# Substitutions in a Nanobody Against a Nuclear Transport Factor 2 Family Protein

The target was a nuclear transport factor 2 family protein from Rhodothermales.

Target sequence: MRSLLLTLLLAGSLSAPALSQEVDWPEAAPEDVETLDGIMRAYYEVVSGAEGDPAEWERDKSLHIPEALVVITSARGDSVVFRPISISDWHANSGPVRARSFYEYEISREVRQHGSTVHVWSTYEWKSAPDGPVGGRGINSIEMVWDGSRYWITSWSFDGRGTPVPLEYMPQDIPGAWNGDR

Starting nanobody, numbered sequentially along the chain: QVQLQESGGGLVQAGGSLRLSCAASGRTDDINAMGWFRQAPGKEREFVAAIDWDGDSTYDADSVKGRFAISRDNAKNTVYLQMNSLKPEDTAVYYCAASVFPGPGFPFLLFFYWGQGTQVTVSS

Backbone model:
Amino acid sequence: MRSLLLTLLLAGSLSAPALSQEVDWPEAAPEDVETLDGIMRAYYEVVSGAEGDPAEWERDKSLHIPEALVVITSARGDSVVFRPISISDWHANSGPVRARSFYEYEISREVRQHGSTVHVWSTYEWKSAPDGPVGGRGINSIEMVWDGSRYWITSWSFDGRGTPVPLEYMPQDIPGAWNGDR
Amino acid sequence: QVQLQESGGGLVQAGGSLRLSCAASGRTDDINAMGWFRQAPGKEREFVAAIDWDGDSTYDADSVKGRFAISRDNAKNTVYLQMNSLKPEDTAVYYCAASVFPGPGFPFLLFFYWGQGTQVTVSS
Repeated sequence: MRSLLLTLLLAGSLSAPALSQEVDWPEAAPEDVETLDGIMRAYYEVVSGAEGDPAEWERDKSLHIPEALVVITSARGDSVVFRPISISDWHANSGPVRARSFYEYEISREVRQHGSTVHVWSTYEWKSAPDGPVGGRGINSIEMVWDGSRYWITSWSFDGRGTPVPLEYMPQDIPGAWNGDR
Repeated sequence: QVQLQESGGGLVQAGGSLRLSCAASGRTDDINAMGWFRQAPGKEREFVAAIDWDGDSTYDADSVKGRFAISRDNAKNTVYLQMNSLKPEDTAVYYCAASVFPGPGFPFLLFFYWGQGTQVTVSS
């Protein structure tokens, strides 16, 4: 049955097994996902906005595979507590509007790529107002795949403890370093 | 840890009203919002309403706007959901939830703590 179905799928109309695509999942804008710069820009734009504005849940979902895993870390005294959550549960367990004004942007990145697999070590800053002081810095560790047509985020994590960013991951004056658009 | 205790669920006729309560206990210092979600049989859990501690801002799902109102007491450990003009479509298990931030750089309410739920049944 399995090997016969695999052999015969070249005919095109045979029923396919149920896949994760049964979940209603938003379609991405091509400019958000067809380039690495595009998906990294979209990744930060979706979390940025004014308090009370609608959350961009549909756009954020569209950057990720439905099964994508996010790991949030935080402090509890001297200990680290971490909370893994799927991107689907993240949005299902969140309210529909932004709780705070928050503007996050990338200031540096390191990229490792082999074929379809991509990892981005992305240094960010955030502000509570577009022209305000920097509120903090951190690093998003982001795993992606390229499927032949677009990038997909498969997982990411960040340190919620406010750990200082090492100088080696801040903007660098070396050939090939990406130091933000702005 | 945070414990959440719902109360006030039950059976009510369409057009009627019901008031849900949720009391938070335990390590409540980190809570910065509380809210309500609901889950009807065979459906995904959905957001209903929330109130945050900063500025006393309220947030309502479109499906309940104008009919449901969330509030909290002055002591901030208890929230209420006043449900008016109830419809059979409001039949669900209602879950109280509490939000914490992992840190100051987090723009969304993300609910980590959940009550066991209270049944609301609206008969036609």

All structures were predicted, and every binding outcome was computed from them rather than measured.

## 1. Gly105Tyr and Phe111Arg

In the binder's CDR3, Gly105 grazed target Phe102 and Trp126, while Phe111 hydrogen-bonded backbone to backbone with target Asn93. With Gly105Tyr and Phe111Arg, the complex was predicted to be far less stable, so the starting design remained the parent sequence. No reliable binding arrangement emerged, and neither substitution could be singled out.

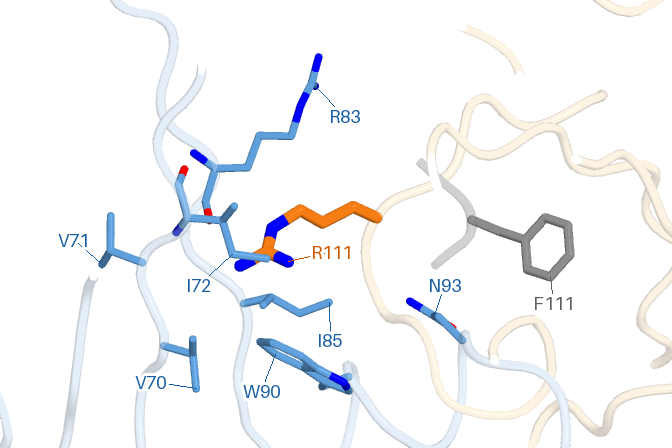
Phe111Arg laid onto the earlier design's pose near target Ile85, Trp90 and Asn93, with the old side chain gray, the new one orange and target residues blue. The close-ups each come from a single predicted structure, whose polar contacts are dashed; the text follows the consensus of the predictions, so the two can differ.

## 2. Tyr59Phe and Gly105Ser

Tyr59 in CDR2 rested on target Val97, and Gly105 only brushed the target. The binder bearing Tyr59Phe and Gly105Ser was predicted to engage more tightly and became the parent sequence. Phe59 touched target Val97 and Ala99, while Ser105 settled against target Trp126. Either gain in packing may have helped.

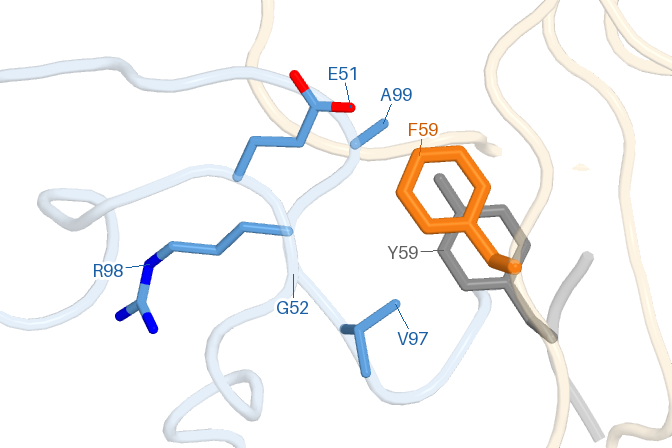
Tyr59Phe beside target Val97, Arg98 and Ala99.

## 3. Pro102Ile, Pro107Arg and Leu110Phe

Within CDR3, Pro102 had no steady target contact, and Leu110 lay against target Trp90. Pro107 touched target Phe102 and shared backbone hydrogen bonds with target Ala99 and Arg100. The triple mutant was a far weaker predicted binder than the parent sequence and was discarded. It could not be placed confidently, perhaps because removing prolines loosened the loop or the larger side chains did not fit.

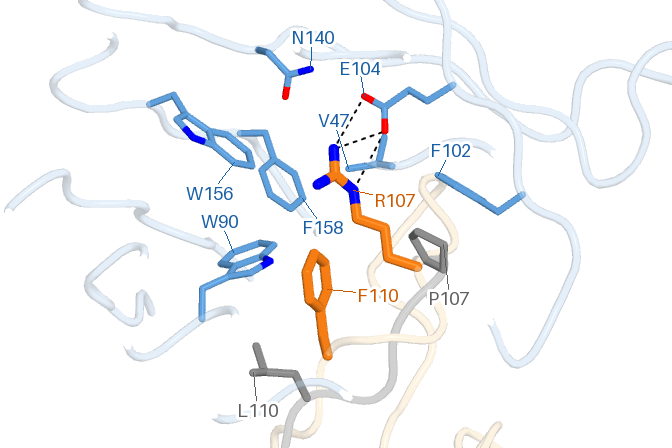
Pro107Arg and Leu110Phe with target Val47, Trp90 and Phe102.

## 4. Asp52Asn and Phe111Leu

Asp52 in CDR2 formed a salt bridge with target Arg100, and Phe111 bonded to the backbone of target Asn93. When Asp52Asn and Phe111Leu were applied, predicted binding weakened greatly, and both were dropped. The binder's position became uncertain. Loss of charge or of aromatic bulk could have been responsible.

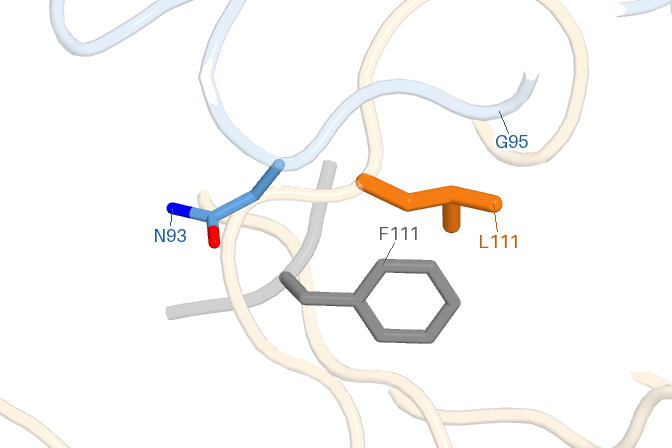
Phe111Leu near target Asn93 and Gly95.

## 5. Leu109Phe

Leu109 in CDR3 touched target Ala99 and hydrogen-bonded through its backbone to target Ser94. With Leu109Phe, the modelled complex was about as stable as before, and the parent sequence was kept. Phe109 preserved both interactions. Elsewhere, Ser105 gained a hydrogen bond to target Trp126 and Phe108 reached target Trp90, but Pro107 lost its bond to target Arg100, possibly offsetting those gains.

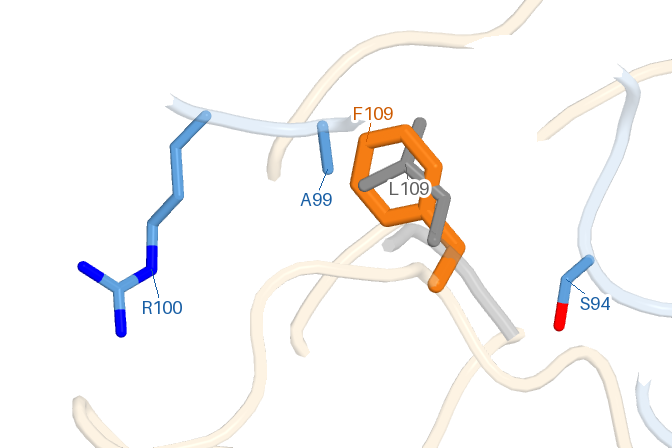
Leu109Phe beside target Ser94, Ala99 and Arg100.

## 6. Leu110Tyr and Phe112Glu

In CDR3, Leu110 contacted target Trp90, and Phe112 lay against target Arg83. The binder bearing Leu110Tyr and Phe112Glu was expected to engage more tightly and replaced the parent sequence. Tyr110 spanned target Ile85, Trp90 and Asn93, while Glu112 kept the packing against target Arg83 and added a salt bridge. The binder's backbone gained a hydrogen bond to target Gly95 and lost that to Arg100. Broader aromatic coverage and complementary charge were both plausible contributors.

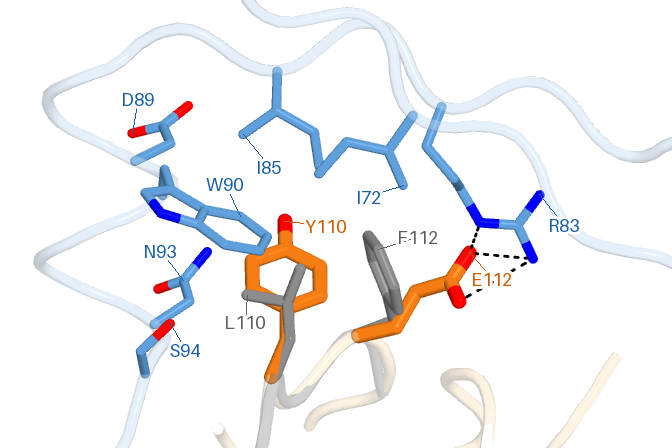
Leu110Tyr and Phe112Glu with target Arg83, Ile85, Trp90 and Asn93.

## 7. Asp54Ser and Ser57Arg

In CDR2, Asp54 skimmed target Arg100, and Ser57 scarcely reached target Glu51. This mutant was essentially no different from the parent sequence in predicted binding and was not retained. Arg57 packed against target Glu51 and formed a salt bridge with it, whereas Ser54 made no lasting contact. The changes may have cancelled, or each may have mattered little.

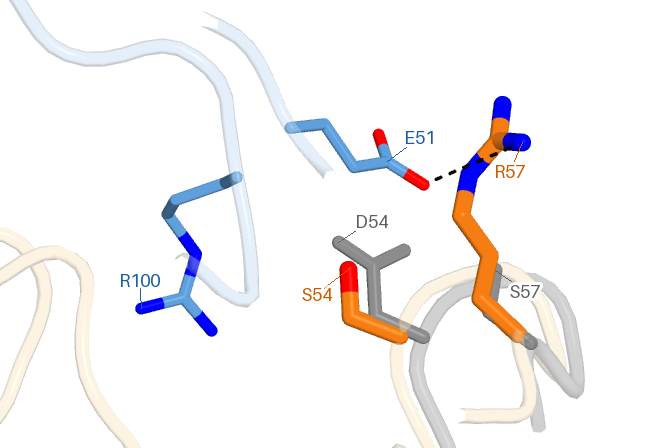
Ser57Arg and Asp54Ser near target Glu51 and Arg100.

## 8. Phe59Tyr and Tyr110Leu

Binder Phe59 touched target Val97 and Ala99, and Tyr110 covered target Ile85, Trp90 and Asn93. When both were reverted, computed binding weakened, so the parent sequence stood. Tyr59 added a hydrogen bond to the backbone of target Ala99, but Leu110 reached only target Asn93. The backbone bond of Leu109 also shifted from target Gly95 to Ser94. Lost packing at position 110 seemed the likelier cause, although it was not isolated.

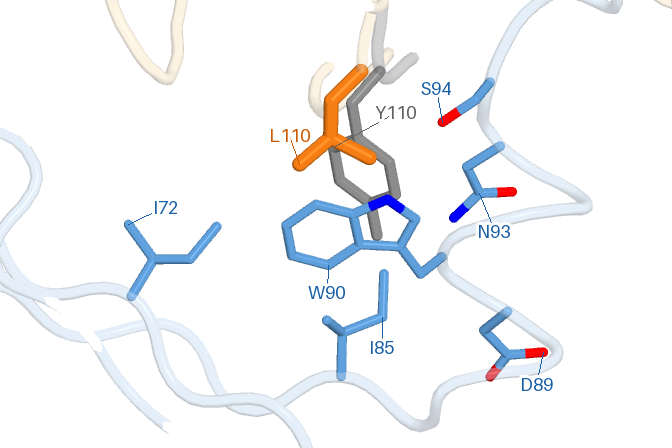
Tyr110Leu beside target Ile85, Trp90 and Asn93.

## 9. Pro107Asn

Binder Pro107 rested on target Phe102 and bonded to the backbone of target Ala99. With Pro107Asn, the complex was predicted to be far less stable, and proline was retained. Asn107 kept those interactions, touched target Arg98 and Arg100, and hydrogen-bonded to the backbone of target Val47. The contacts therefore did not explain the loss. Proline's ring restricts the backbone and may have held CDR3 in its binding shape.

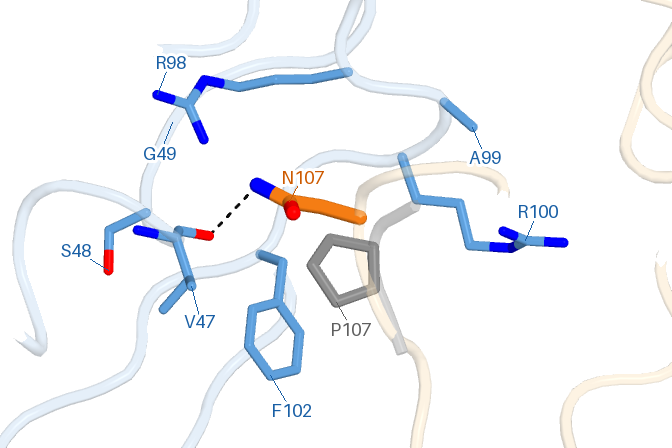
Pro107Asn among target Val47, Arg98, Ala99, Arg100 and Phe102.

## 10. Phe106Tyr and Tyr110Pro

Phe106 in CDR3 contacted target Trp90 and Phe158, and its backbone bonded to target Arg100. Tyr110 also lay against target Trp90. The binder bearing Phe106Tyr and Tyr110Pro was predicted to engage far less tightly and was set aside. No dependable pose was found. Proline, lacking both an aromatic ring and a backbone amide hydrogen, may have disrupted this stretch of the loop.

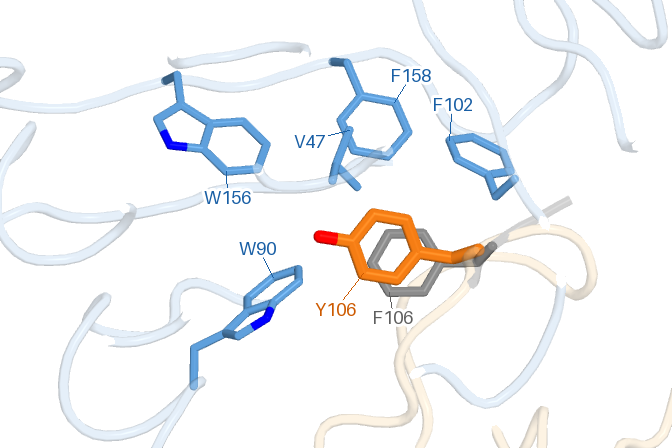
Phe106Tyr with target Trp90, Phe102 and Phe158.

## 11. Ser57Asn and Phe101Trp

Binder Ser57 grazed target Glu51, and Phe101 in CDR3 sat against target Ile72 and Trp90. This mutant roughly matched the parent sequence in predicted binding and was not adopted. Asn57 had no steady target contact, while Trp101 kept the same partners, suggesting that the larger ring added little.

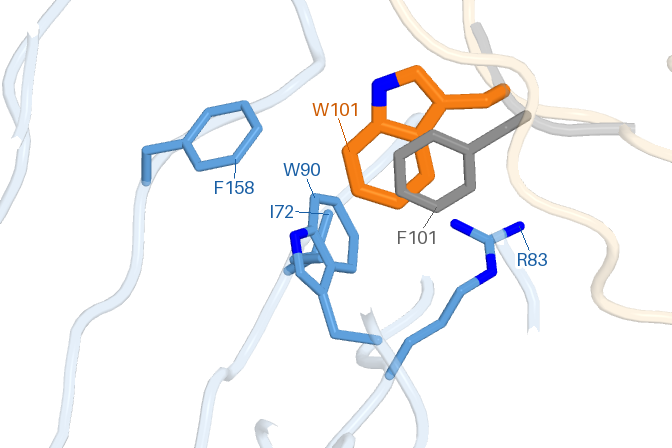
Phe101Trp near target Ile72, Arg83 and Trp90.

## 12. Phe59Tyr and Tyr110Pro

Binder Phe59 lay on target Val97 and Ala99, and Tyr110 on the patch around target Trp90. When Phe59Tyr and Tyr110Pro were applied, modelled binding weakened sharply, and the pair was rejected. The complex had no trustworthy geometry. Mutant 8 differed only in having leucine at position 110 and suffered less, which implicated the proline.

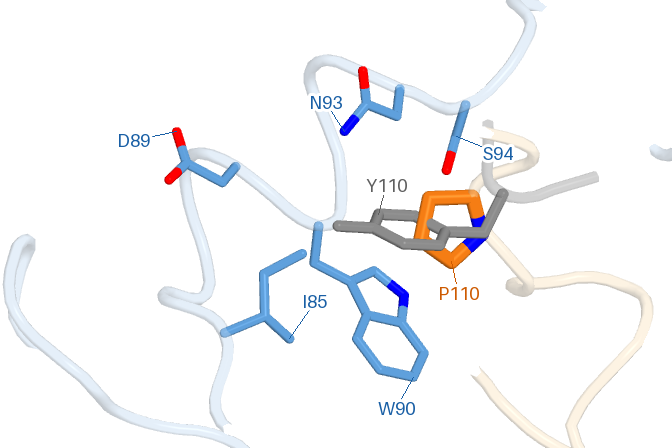
Tyr110Pro beside target Ile85, Trp90 and Asn93.

## 13. Ser57Arg, Phe108Glu and Leu109Tyr

Phe108 in CDR3 nestled among target Val47, Ala55, Trp57 and Arg98. Leu109 touched target Ala99 and bonded to target Gly95, while Ser57 brushed target Glu51. With all three substitutions, the predicted complex was far less stable, and none was carried forward. The binder could not be positioned reliably. Placing glutamate's charge in a largely hydrophobic pocket was a likely, but untested, cause.

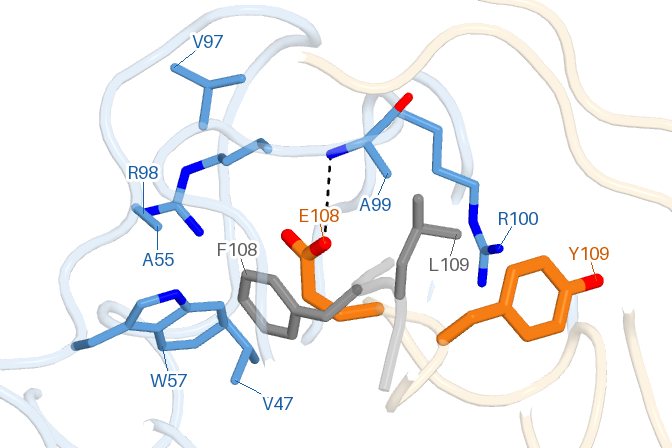
Phe108Glu and Leu109Tyr with target Val47, Ala55, Trp57, Arg98 and Ala99.

## 14. Leu109Ile

Binder Leu109 rested on target Ala99 and shared a backbone hydrogen bond with target Gly95. The binder bearing Leu109Ile was predicted to engage more tightly and became the parent sequence. Ile109 kept both interactions, and the backbone of binder Pro104 gained a hydrogen bond to target Arg100. Isoleucine branches closer to the backbone and may have steadied the loop.

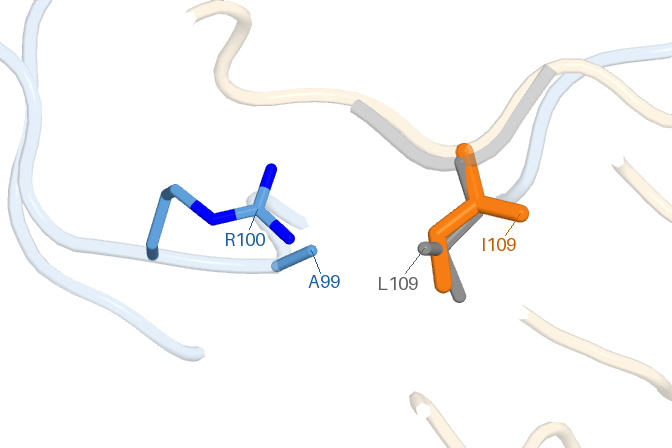
Leu109Ile near target Ala99 and Arg100.

## 15. Phe106Tyr and Ile109Phe

Binder Phe106 touched target Trp90 and Phe158, and Ile109 touched target Ala99. This mutant was a weaker predicted binder than the parent sequence and was discarded. Tyr106 hydrogen-bonded to target Trp90 and Ser94 but left Phe158, while Phe109 kept isoleucine's contacts. Elsewhere, Ser105 gained target Tyr124, Phe101 traded target Ile72 and Arg83 for Arg100, and Asp52 lost its salt bridge to that arginine. These shifts, or the loss of isoleucine, may have outweighed the new bonds.

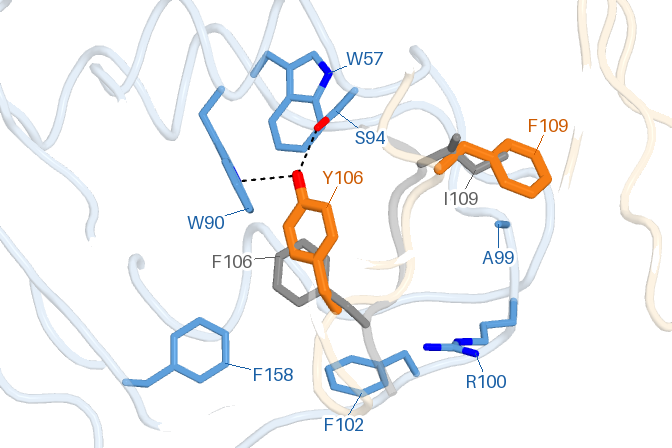
Phe106Tyr and Ile109Phe with target Trp90, Ser94, Ala99 and Phe158.

## 16. Phe101Glu, Phe106Leu and Ile109Lys

Binder Phe101 contacted target Ile72, Ser74 and Arg83, Phe106 met target Trp90 and Phe158, and Ile109 met target Ala99. When all three were replaced, predicted binding fell steeply, leaving the parent sequence in place. No credible arrangement resulted, possibly because aromatic surface was removed and charges replaced nonpolar packing groups.

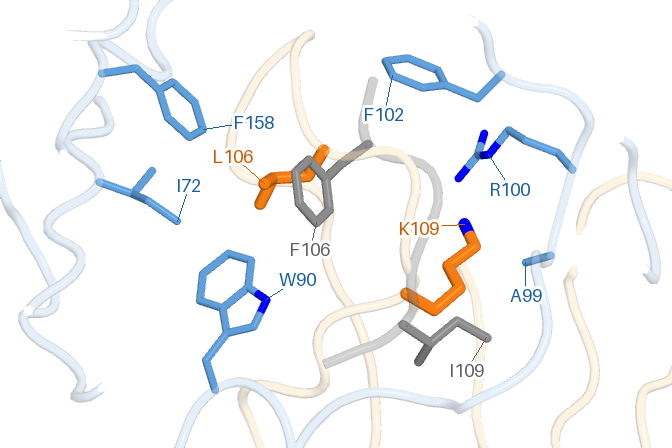
Ile109Lys and Phe106Leu near target Trp90, Ala99 and Phe158.

## 17. Ser57Arg, Gly103Asn and Phe106Tyr

Binder Ser57 now hydrogen-bonded to target Glu51, Gly103 in CDR3 grazed target Arg100, and Phe106 touched target Trp90 and Phe158. With these substitutions, the complex was predicted to be more stable, and all were adopted.

Arg57 formed a salt bridge with target Glu51 and bonded to the backbone of target Ala99. Tyr106 stayed against target Trp90 and hydrogen-bonded to it and to Ser94, while Asn103 covered target Phe158. CDR3 also gained packing on target Val97, Arg98 and Tyr124. Against this, Asp52 lost its salt bridge, Phe59 left target Val97, and Phe101 left target Arg83. Asn103 may have compensated for the contact that tyrosine gave up, but no substitution could be credited alone.

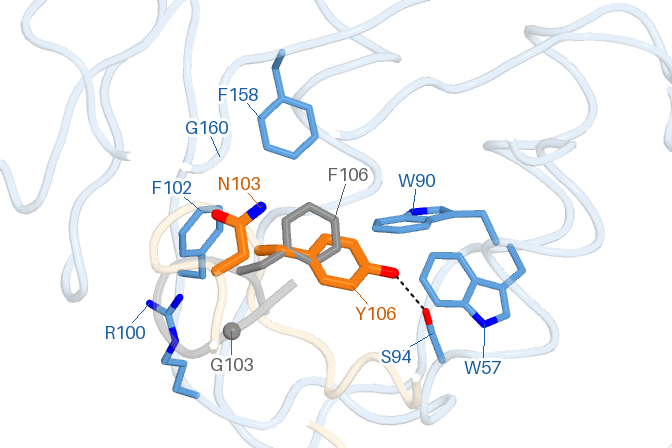
Phe106Tyr and Gly103Asn with target Trp90, Ser94, Arg100 and Phe158.

## The final design and the target's preferences

Mutant 17 was the best design overall, with far stronger predicted binding than the starting nanobody and a confidently modelled interface. It carried Ser57Arg, Tyr59Phe, Gly103Asn, Gly105Ser, Phe106Tyr, Leu109Ile, Leu110Tyr and Phe112Glu.

Final sequence: QVQLQESGGGLVQAGGSLRLSCAASGRTDDINAMGWFRQAPGKEREFVAAIDWDGDRTFDADSVKGRFAISRDNAKNTVYLQMNSLKPEDTAVYYCAASVFPNPSYPFIYFEYWGQGTQVTVSS

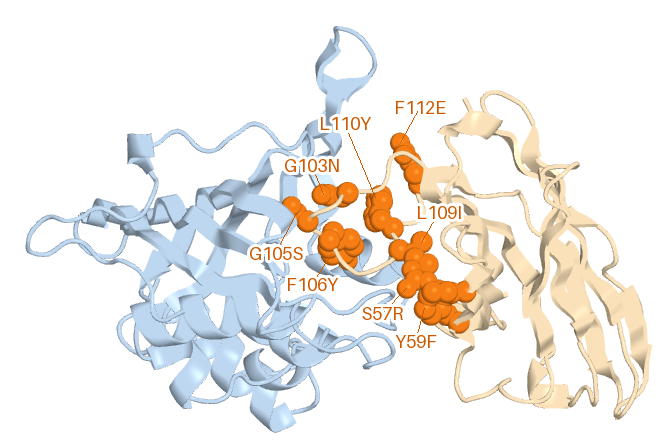
The whole final complex, with the target pale blue, the binder pale orange and side chains that differ from the start as orange spheres.

The predictions favored an interface carried by CDR3, whose backbone hydrogen-bonded to target Asn93, Gly95, Ala99 and Arg100. Proline at binder position 107 and isoleucine at 109 had the clearest support, from single substitutions, and probably shaped the loop. Aromatic side chains were favored at 106 and 110, against target Trp90, and at 108, in the pocket lined by target Val47, Ala55 and Trp57.

Around this core, in combinations only, the predictions favored a small serine at binder position 105, asparagine at 103 and phenylalanine at 59. They likewise favored complementary charges, with Glu112 facing target Arg76 and Arg83, and Arg57 facing target Glu51. The unchanged framework residues Arg45, Phe47 and Trp114 added contacts along target Ala92 to Pro96.

The predictions disfavored replacing binder Pro107 or introducing proline at 110, as well as combinations that put charge at 101, 108 or 109 or removed Phe111. Added hydrogen bonds and salt bridges did not reliably improve predicted binding, and appeared useful only when the loop's shape and aromatic packing were preserved.